# A minibinder for the DUF1311 domain-containing protein from Azospirillum

Target sequence: MTTRTRTVRWMAGTALLSVTLCATVGTGQAADGPGLAQRVLAQPAEPRPKDCDANMLSLKICAAAEFRQADKALNTAYQAARKEMPDDKARALLLDAQRAWLKYRDAMCEWEGDGLYRDGSMSGLVILNCLTRVTTEQAKALDNAIKP

Starting binder: DDDDDDDDIRRFARAFARVRYGPEDDDADATEEERRLRRMARRAMRTQPPSILAFFEREAEKLQ

Predicted structure:
């Protein structure tokens, strides 16, 4: 694993060290350390509570689980889009777009949570819900772009 | 810590209750922090999923 790709896993192949970064969106690597979404995905999954809205902890556990599902959907959509690219140049353009999008997602959701809900118990919940929403939208956009 | 989290929840729930159950008129007497929390509550009501809103609606009802 080279430093330029760092420590990622691995729903997709490594060629992808860049794709590995995208394919490991759940563990995506930034030159300056792990980004917001990667820090969330690095935490161990907690057992799902019976009532997601019973308390703040349950809200956070369920919100994180929803984001993990969105992350899986994104990685599936990215790999499908990559497979449909006609040549290496198209794959490189897709990878570059996805890398830029990962940075955008982290910045926007940090702003939506920590910026708009600063220092509050809501900030973490807002971040998780933002991550889920934006990631789900991107997965759908990738799927739609490659529809026949 | 845990105590800080409980205070944050109560403060936000108070703002949530004010927006949900209070008069429509804005309070000229509200502090800047109260106005900020009410803006946050209004935003959450527009943007956040039902589970978060249900939790804060219950917390807000306890304050009535």
């Amino acid at each position: 694993m080279t430093t330029r790709t760092r420590t990622v896993r691995w729903m997709a192949g490594t060629a992808l060290l860049s794709v590995t970064l995208c394919a490991t969106v759940g563990t995506g690597q930034a030159a300056d350390g792990p980004g917001l979404a990667q820090r969330v995905l690095a935490q161990p999954a907690e057992p799902r509570p019976k009532d997601c809205d019973a308390n703040m902890l349950s809200l956070k556990i369920c919100a994180a689980a929803e984001f993990r599902q969105a992350d899986k959907a994104l990685n599936t959509a990215y790999q499908a889009a990559r497979k449909e690219m006609p040549d290496d140049k198209a794959r490189a353009l897709l990878l570059d777009a996805q890398r830029a999008w990962l940075k955008y997602r982290d910045a926007m959701c940090e702003w939506e949570g920590d910026g708009l809900y600063r220092d509050g118990s809501m900030s973490g919940l807002v971040i998780l819900n933002c991550l889920t929403r934006v990631t789900t939208e991107q997965a759908k956009a990738l799927d739609n772009a490659i529809k026949p | 810590d845990d105590d800080d989290d409980d205070d944050d929840i109560r403060r936000f729930a108070r703002a949530f209750a004010r927006v949900r159950y209070g008069p429509e008129d804005d309070d000229a007497d509200a502090t800047e922090e109260e106005r900020r929390l009410r803006r946050m509550a209004r935003r959450a009501m527009r943007t956040q999923p039902p589970s978060i809103l249900a939790f804060f609606e219950r917390e807000a009802e306890k304050l009535q």

Every structure and outcome here is a computed view of the interface, not a laboratory measurement.

## Helices 1 and 2 against target L116–M122

Trial 1. Binder D8, in helix 1, only grazes target G120 and S121. What is the verdict on D8F?

Result: Predicted to be neutral, so the starting design remains the current lead. The ring rests against target G120, S121 and M122, but the added contact brings no clear benefit in this design.

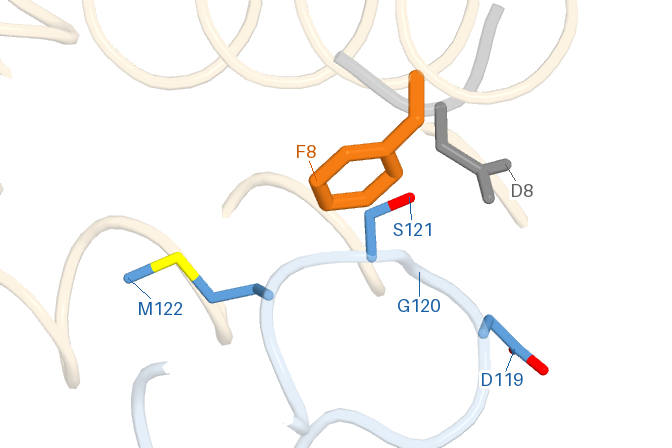
D8F beside target D119, G120, S121 and M122, with the old side chain gray, the new one orange and target residues blue. In every panel, a dashed line is a polar contact in that particular model; the text follows the consensus of the predictions, so the two can differ.

Trial 2. Binder R43, in helix 2, lies against target L116 and Y117 and hydrogen-bonds to the L116 backbone. Is R43A expected to enhance or reduce affinity?

Result: Expected to reduce it, and the current lead stays. The variant cannot be placed on the target with confidence. Alanine is probably too small to replace the packing of arginine's long side chain.

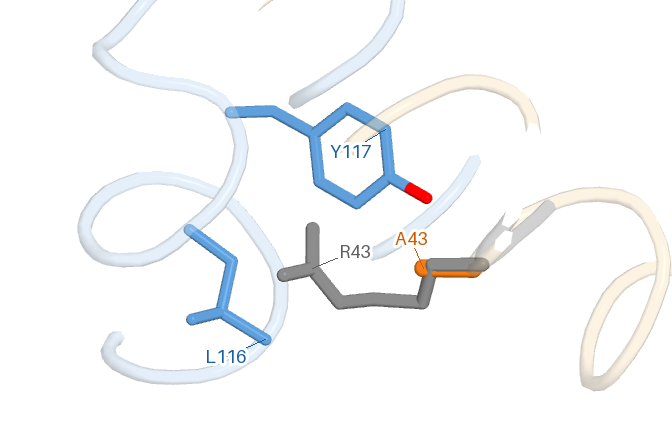
R43A beside target L116 and Y117.

## The binder's loop and helix 3

Trial 3. Binder Q48, in the loop before helix 3, lightly touches target M122, V126 and N129. How does Q48H affect the thermodynamic favourability of binding?

Result: It is predicted to fall sharply, so Q48 stays. No reliable binding arrangement emerges. Glutamine's faint contacts do not explain so large a loss, though a rigid ring may fit poorly here.

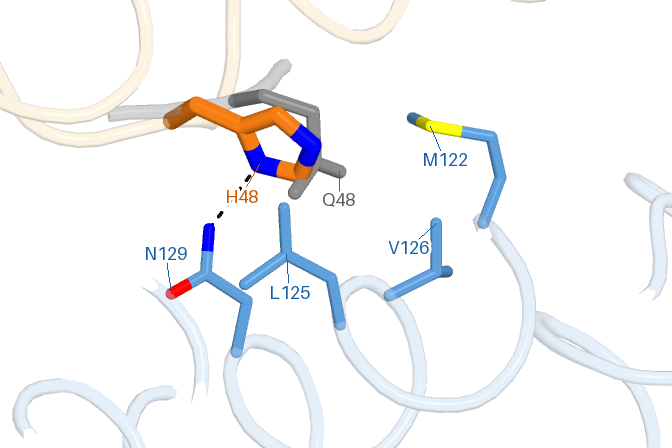
Q48H near target M122, L125, V126 and N129.

Trial 4. Binder F55, in helix 3, sits against target A54, N55 and L59. Plainly, does F55I help or harm binding?

Result: It harms predicted binding greatly and is discarded. The binder's placement becomes uncertain. Isoleucine is also hydrophobic, which suggests that this patch needs the broad, flat shape of an aromatic ring.

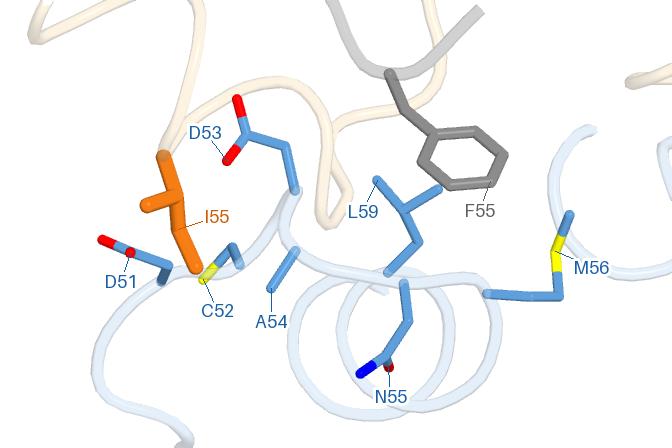
F55I laid onto the earlier design's pose, near target D53, A54, N55, M56 and L59.

Trial 5. Binder I52, in helix 3, packs against target M122 and L125. What is the verdict on I52V?

Result: Predicted to be beneficial, and this variant becomes the current lead. Valine keeps the contact with target L125 and gives up M122. Being one carbon smaller, it may let the surfaces settle together more comfortably, though the contacts alone do not explain the gain.

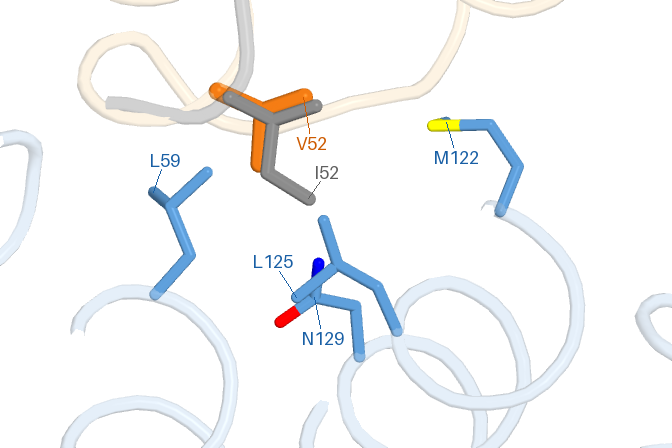
I52V among target L59, M122, L125 and N129.

Trial 6. Binder S51, in helix 3, just brushes target D53 and L59. Should S51N be expected to enhance or reduce affinity?

Result: Expected to do neither, so serine stays. The longer asparagine rests on target L59, but a polar amide probably gains little from a hydrocarbon neighbour.

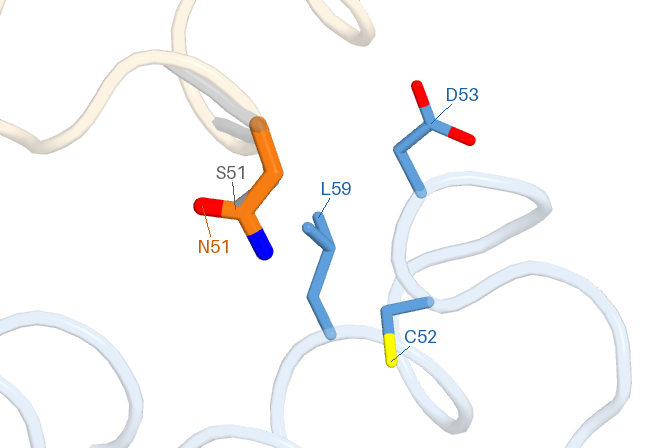
S51N near target C52, D53 and L59.

## Binder side chains facing target L116–S121 and D53

Trial 7. Binder R43 still packs against target L116 and Y117 and bonds to the L116 backbone. What does R43I do to the favourability of binding?

Result: It is essentially unaffected in the prediction, and R43 stays. Isoleucine loses the hydrogen bond and only skims target Y117. Elsewhere, binder F12, R36 and M40 gain packing against target Y117, R118 and L116, respectively. These contacts may compensate, so the bond appears dispensable even though alanine fares poorly.

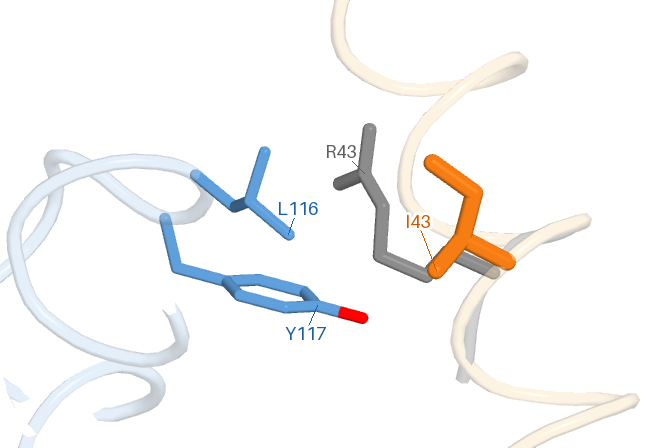
R43I beside target L116 and Y117.

Trial 8. In the current lead, binder D8 has glancing contact with target D119, G120 and S121. Put simply, does D8L help or harm?

Result: It harms modelled binding and is dropped. Leucine scarcely reaches target G120 and S121, and binder R43 loses its bond to the target L116 backbone. The mutation may leave a hydrophobic group exposed while shifting the nearby interface.

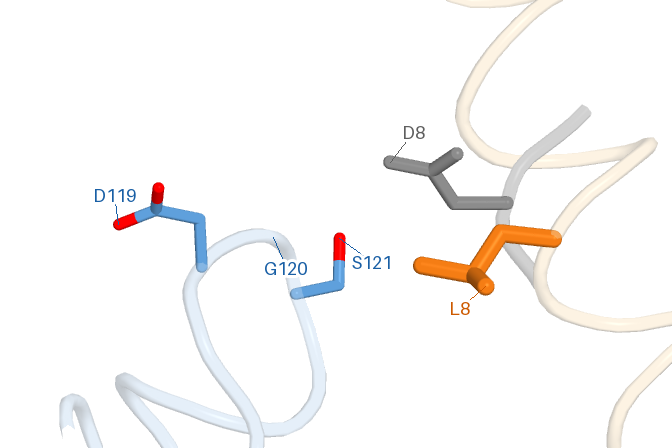
D8L near target D119, G120 and S121.

Trial 9. Binder R58, in helix 3, forms a salt bridge with target D53 and a hydrogen bond to its backbone. What is the verdict on R58Y?

Result: Predicted to be detrimental, so R58 stays. Tyrosine finds no stable target contact, and the bond from binder R43 to target L116 also disappears. Losing the positive charge that pairs with the target's aspartate is a likely cause.

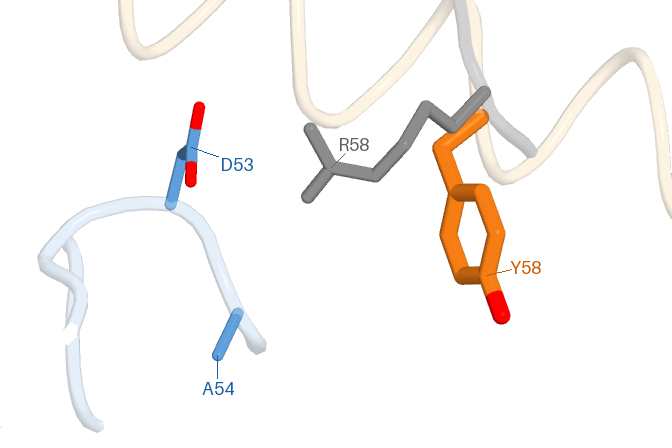
R58Y beside target D53 and A54.

Trial 10. Binder D8 remains on the fringe of target D119, G120 and S121. Is D8I expected to be affinity-enhancing or affinity-reducing?

Result: Expected to be reducing, and the current lead is unchanged. Isoleucine packs against target D119, while binder F56 loses its packing with target M56. Trading a hydrophobic pairing for contact with a charged residue is probably a poor exchange.

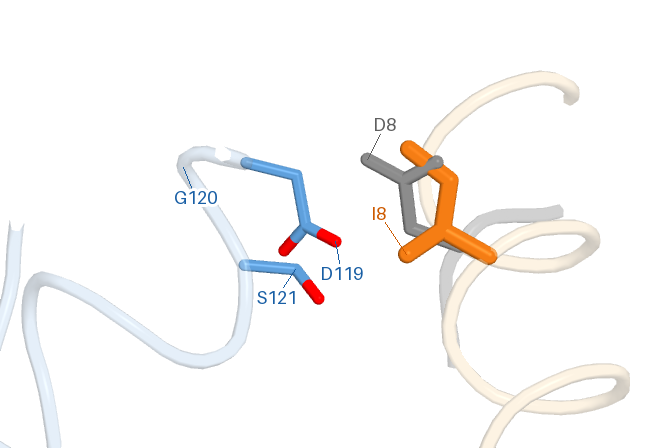
D8I near target D119, G120 and S121.

Trial 11. Binder M40, in helix 2, leans on target Y117. How is the favourability of binding affected by M40E?

Result: It is predicted to rise, making M40E+I52V the current lead. Glutamate keeps the packing against target Y117 and adds a hydrogen bond to the R118 backbone. Binder D8, F12 and R36 also gain packing against target D119, Y117 and R118, respectively. Glutamate probably suits this site because its carbon stem can lie on the ring while its carboxylate accepts a bond from a backbone NH.

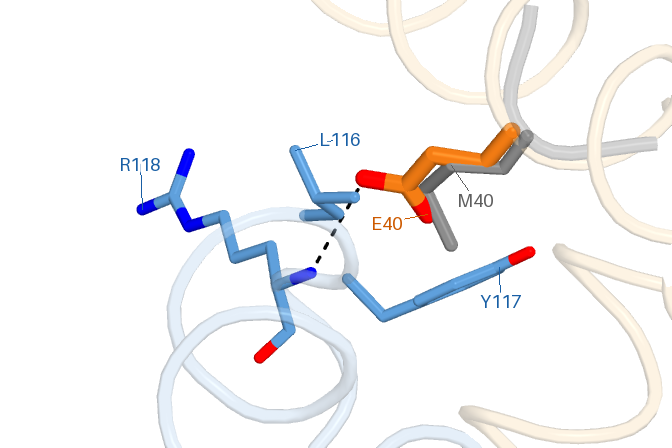
M40E beside target L116, Y117 and R118.

## Helices 1 and 3 against target D53–K60 and D119–S121

Trial 12. Binder D5, in helix 1, makes only faint contact with target S121. Plainly, does D5E help or harm?

Result: Neither, really, as predicted binding is about the same, and D5 stays. The longer glutamate forms a salt bridge with target K60 and both packs against and hydrogen-bonds to S121. The cost of shedding water and immobilising flexible side chains may cancel these gains.

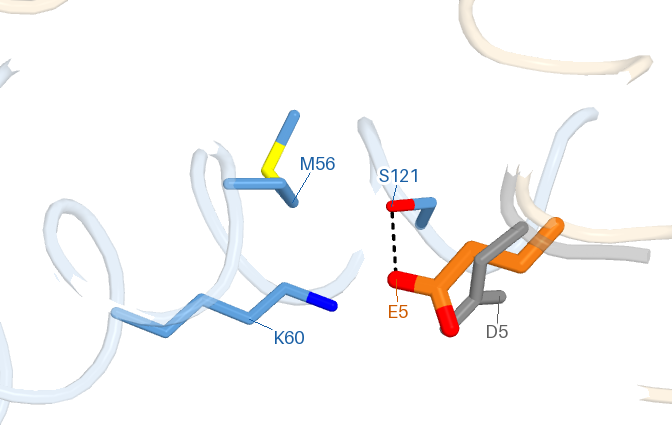
D5E near target M56, K60 and S121.

Trial 13. Binder S51 still only brushes target D53 and L59. What is the verdict on S51A?

Result: Predicted to be neutral, and the mutation is not kept. Alanine makes the same light contacts. With serine, asparagine and alanine faring alike, this side chain seems to contribute little.

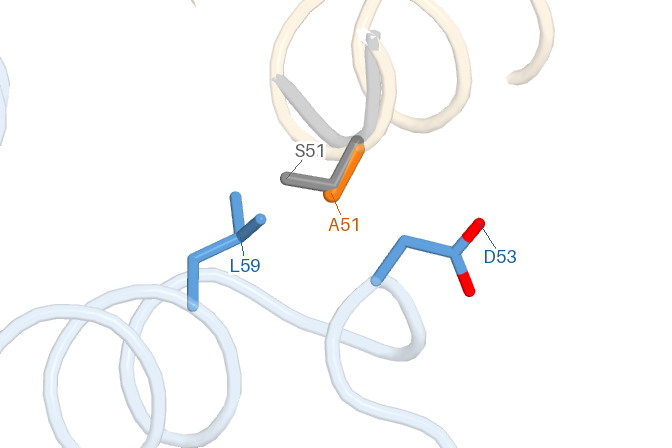
S51A near target D53 and L59.

Trial 14. Binder F55 now covers target D53, A54, N55 and L59. Is F55Y expected to raise or lower affinity?

Result: Expected to do neither, so F55 stays. Tyrosine keeps those contacts and adds target M56, while binder I9 gains packing against target S121. The shared ring probably does the important work, with the hydroxyl merely tolerated.

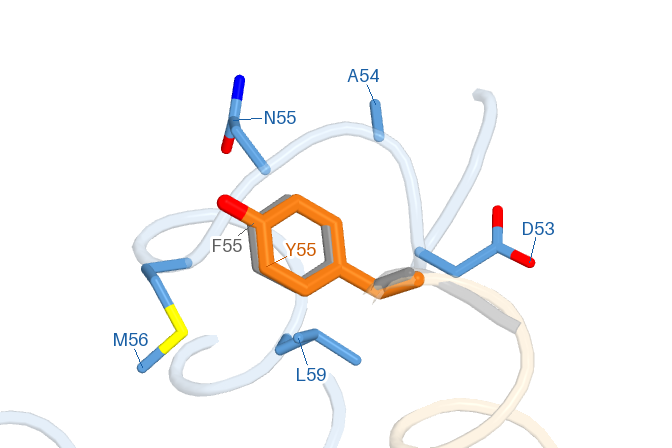
F55Y beside target D53, A54, N55, M56 and L59.

Trial 15. Binder D8 now presses against target D119, bringing two negative charges close. How does D8E affect the favourability of binding?

Result: It is predicted to stay about the same, and the current lead holds. Glutamate also lies against target D119, presumably preserving the repulsion. Binder F55 loses its packing with target D53 at no evident cost.

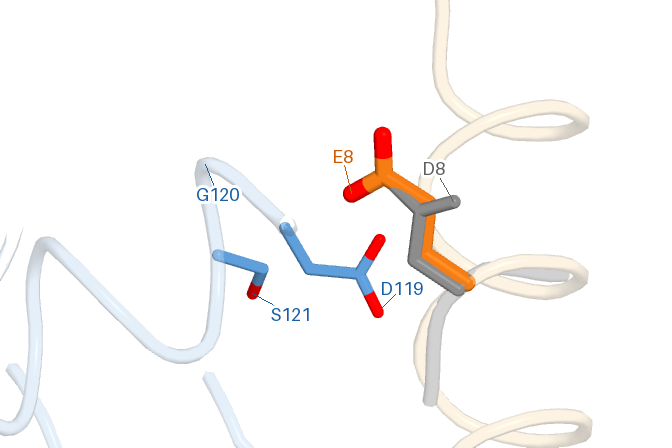
D8E near target D119, G120 and S121.

Trial 16. The ring of binder F55 rests on target D53, A54, N55 and L59. In plain terms, does F55L help or harm?

Result: It harms predicted binding severely and is discarded. Leucine contacts target N55, M56 and L59 but loses D53 and A54. Both aliphatic replacements fare badly while tyrosine is tolerated, pointing to a need for an aromatic face across this target loop.

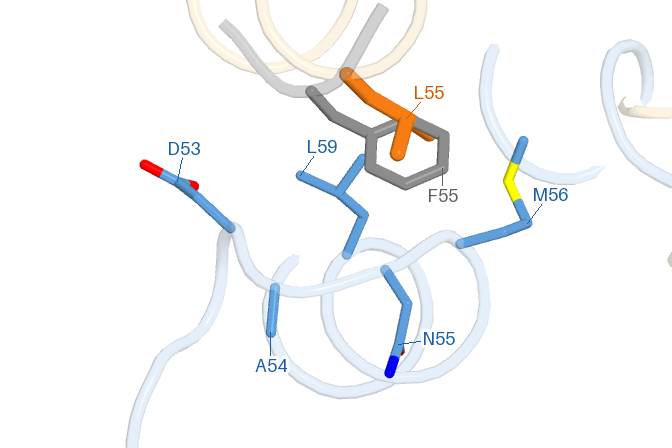
F55L beside target D53, A54, N55, M56 and L59.

## Around target M122 and N129

Trial 17. In the current lead, binder Q48 hydrogen-bonds to target N129. What is the verdict on Q48I?

Result: Predicted to be strongly detrimental, so Q48 stays. Isoleucine cannot make that bond and only grazes target M122. Binder A44 gains packing against target Y117, while binder F55 loses target D53. Since polar histidine also fares badly, glutamine's particular reach and amide geometry probably matter.

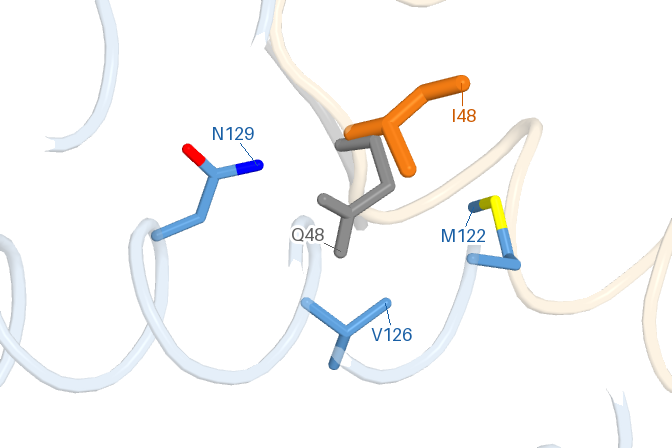
Q48I near target M122, V126 and N129.

Trial 18. Binder D8 sits against the like-charged target D119. On the M40E+I52V background, is D8F expected to enhance or reduce affinity?

Result: Expected to enhance it, and D8F joins the current lead. The ring packs against target D119 and M122, although binder F12 loses its packing with target Y117. The same mutation is neutral in the starting design. A plausible explanation is that M40E brings position 8 closer to target D119, so removing the charge now pays. Leucine and isoleucine are tried only before M40E, and neither reaches target M122.

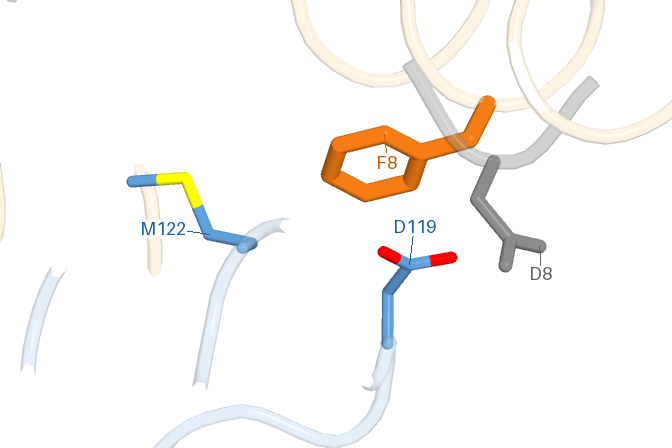
D8F beside target D119 and M122.

## The whole interface

The best design is D8F+M40E+I52V. It is predicted to bind far better than the starting design, and its interface is modelled with confidence.

Final binder: DDDDDDDFIRRFARAFARVRYGPEDDDADATEEERRLRREARRAMRTQPPSVLAFFEREAEKLQ

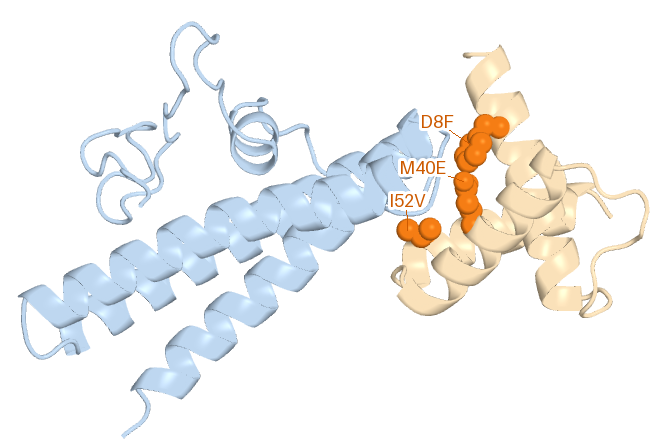
The final complex, with the target pale blue, the binder pale orange and the side chains of D8F+M40E+I52V as orange spheres.

Along target L116–R118, the predictions favor packing combined with hydrogen bonds. Binder E40 and R43 both lie against target Y117 and bond to the target backbone, while the backbone of binder A44 bonds to Y117. Binder position 43 tolerates isoleucine but not alanine.

Around the target helix bearing M122, L125 and N129, they favor fitted hydrophobic side chains. Binder F12 and F56 meet target M122, as does F8, whose benefit appears alongside M40E+I52V. At binder position 52, against target L125, valine is preferred to isoleucine. Binder Q48 supplies an amide for target N129, with binder P49 packing beside it.

At target D53–L59, they favor an aromatic ring at binder position 55 and a positive arginine at 58. Binder positions 5 and 51 tolerate the mutations tried.

The predictions argue against leucine or isoleucine at binder position 55, histidine or isoleucine at 48, tyrosine at 58 and, on the background tried, aliphatic side chains at 8. Extra contacts alone do not reliably improve predicted binding, and a neutral mutation can be worth retrying once the interface around it changes.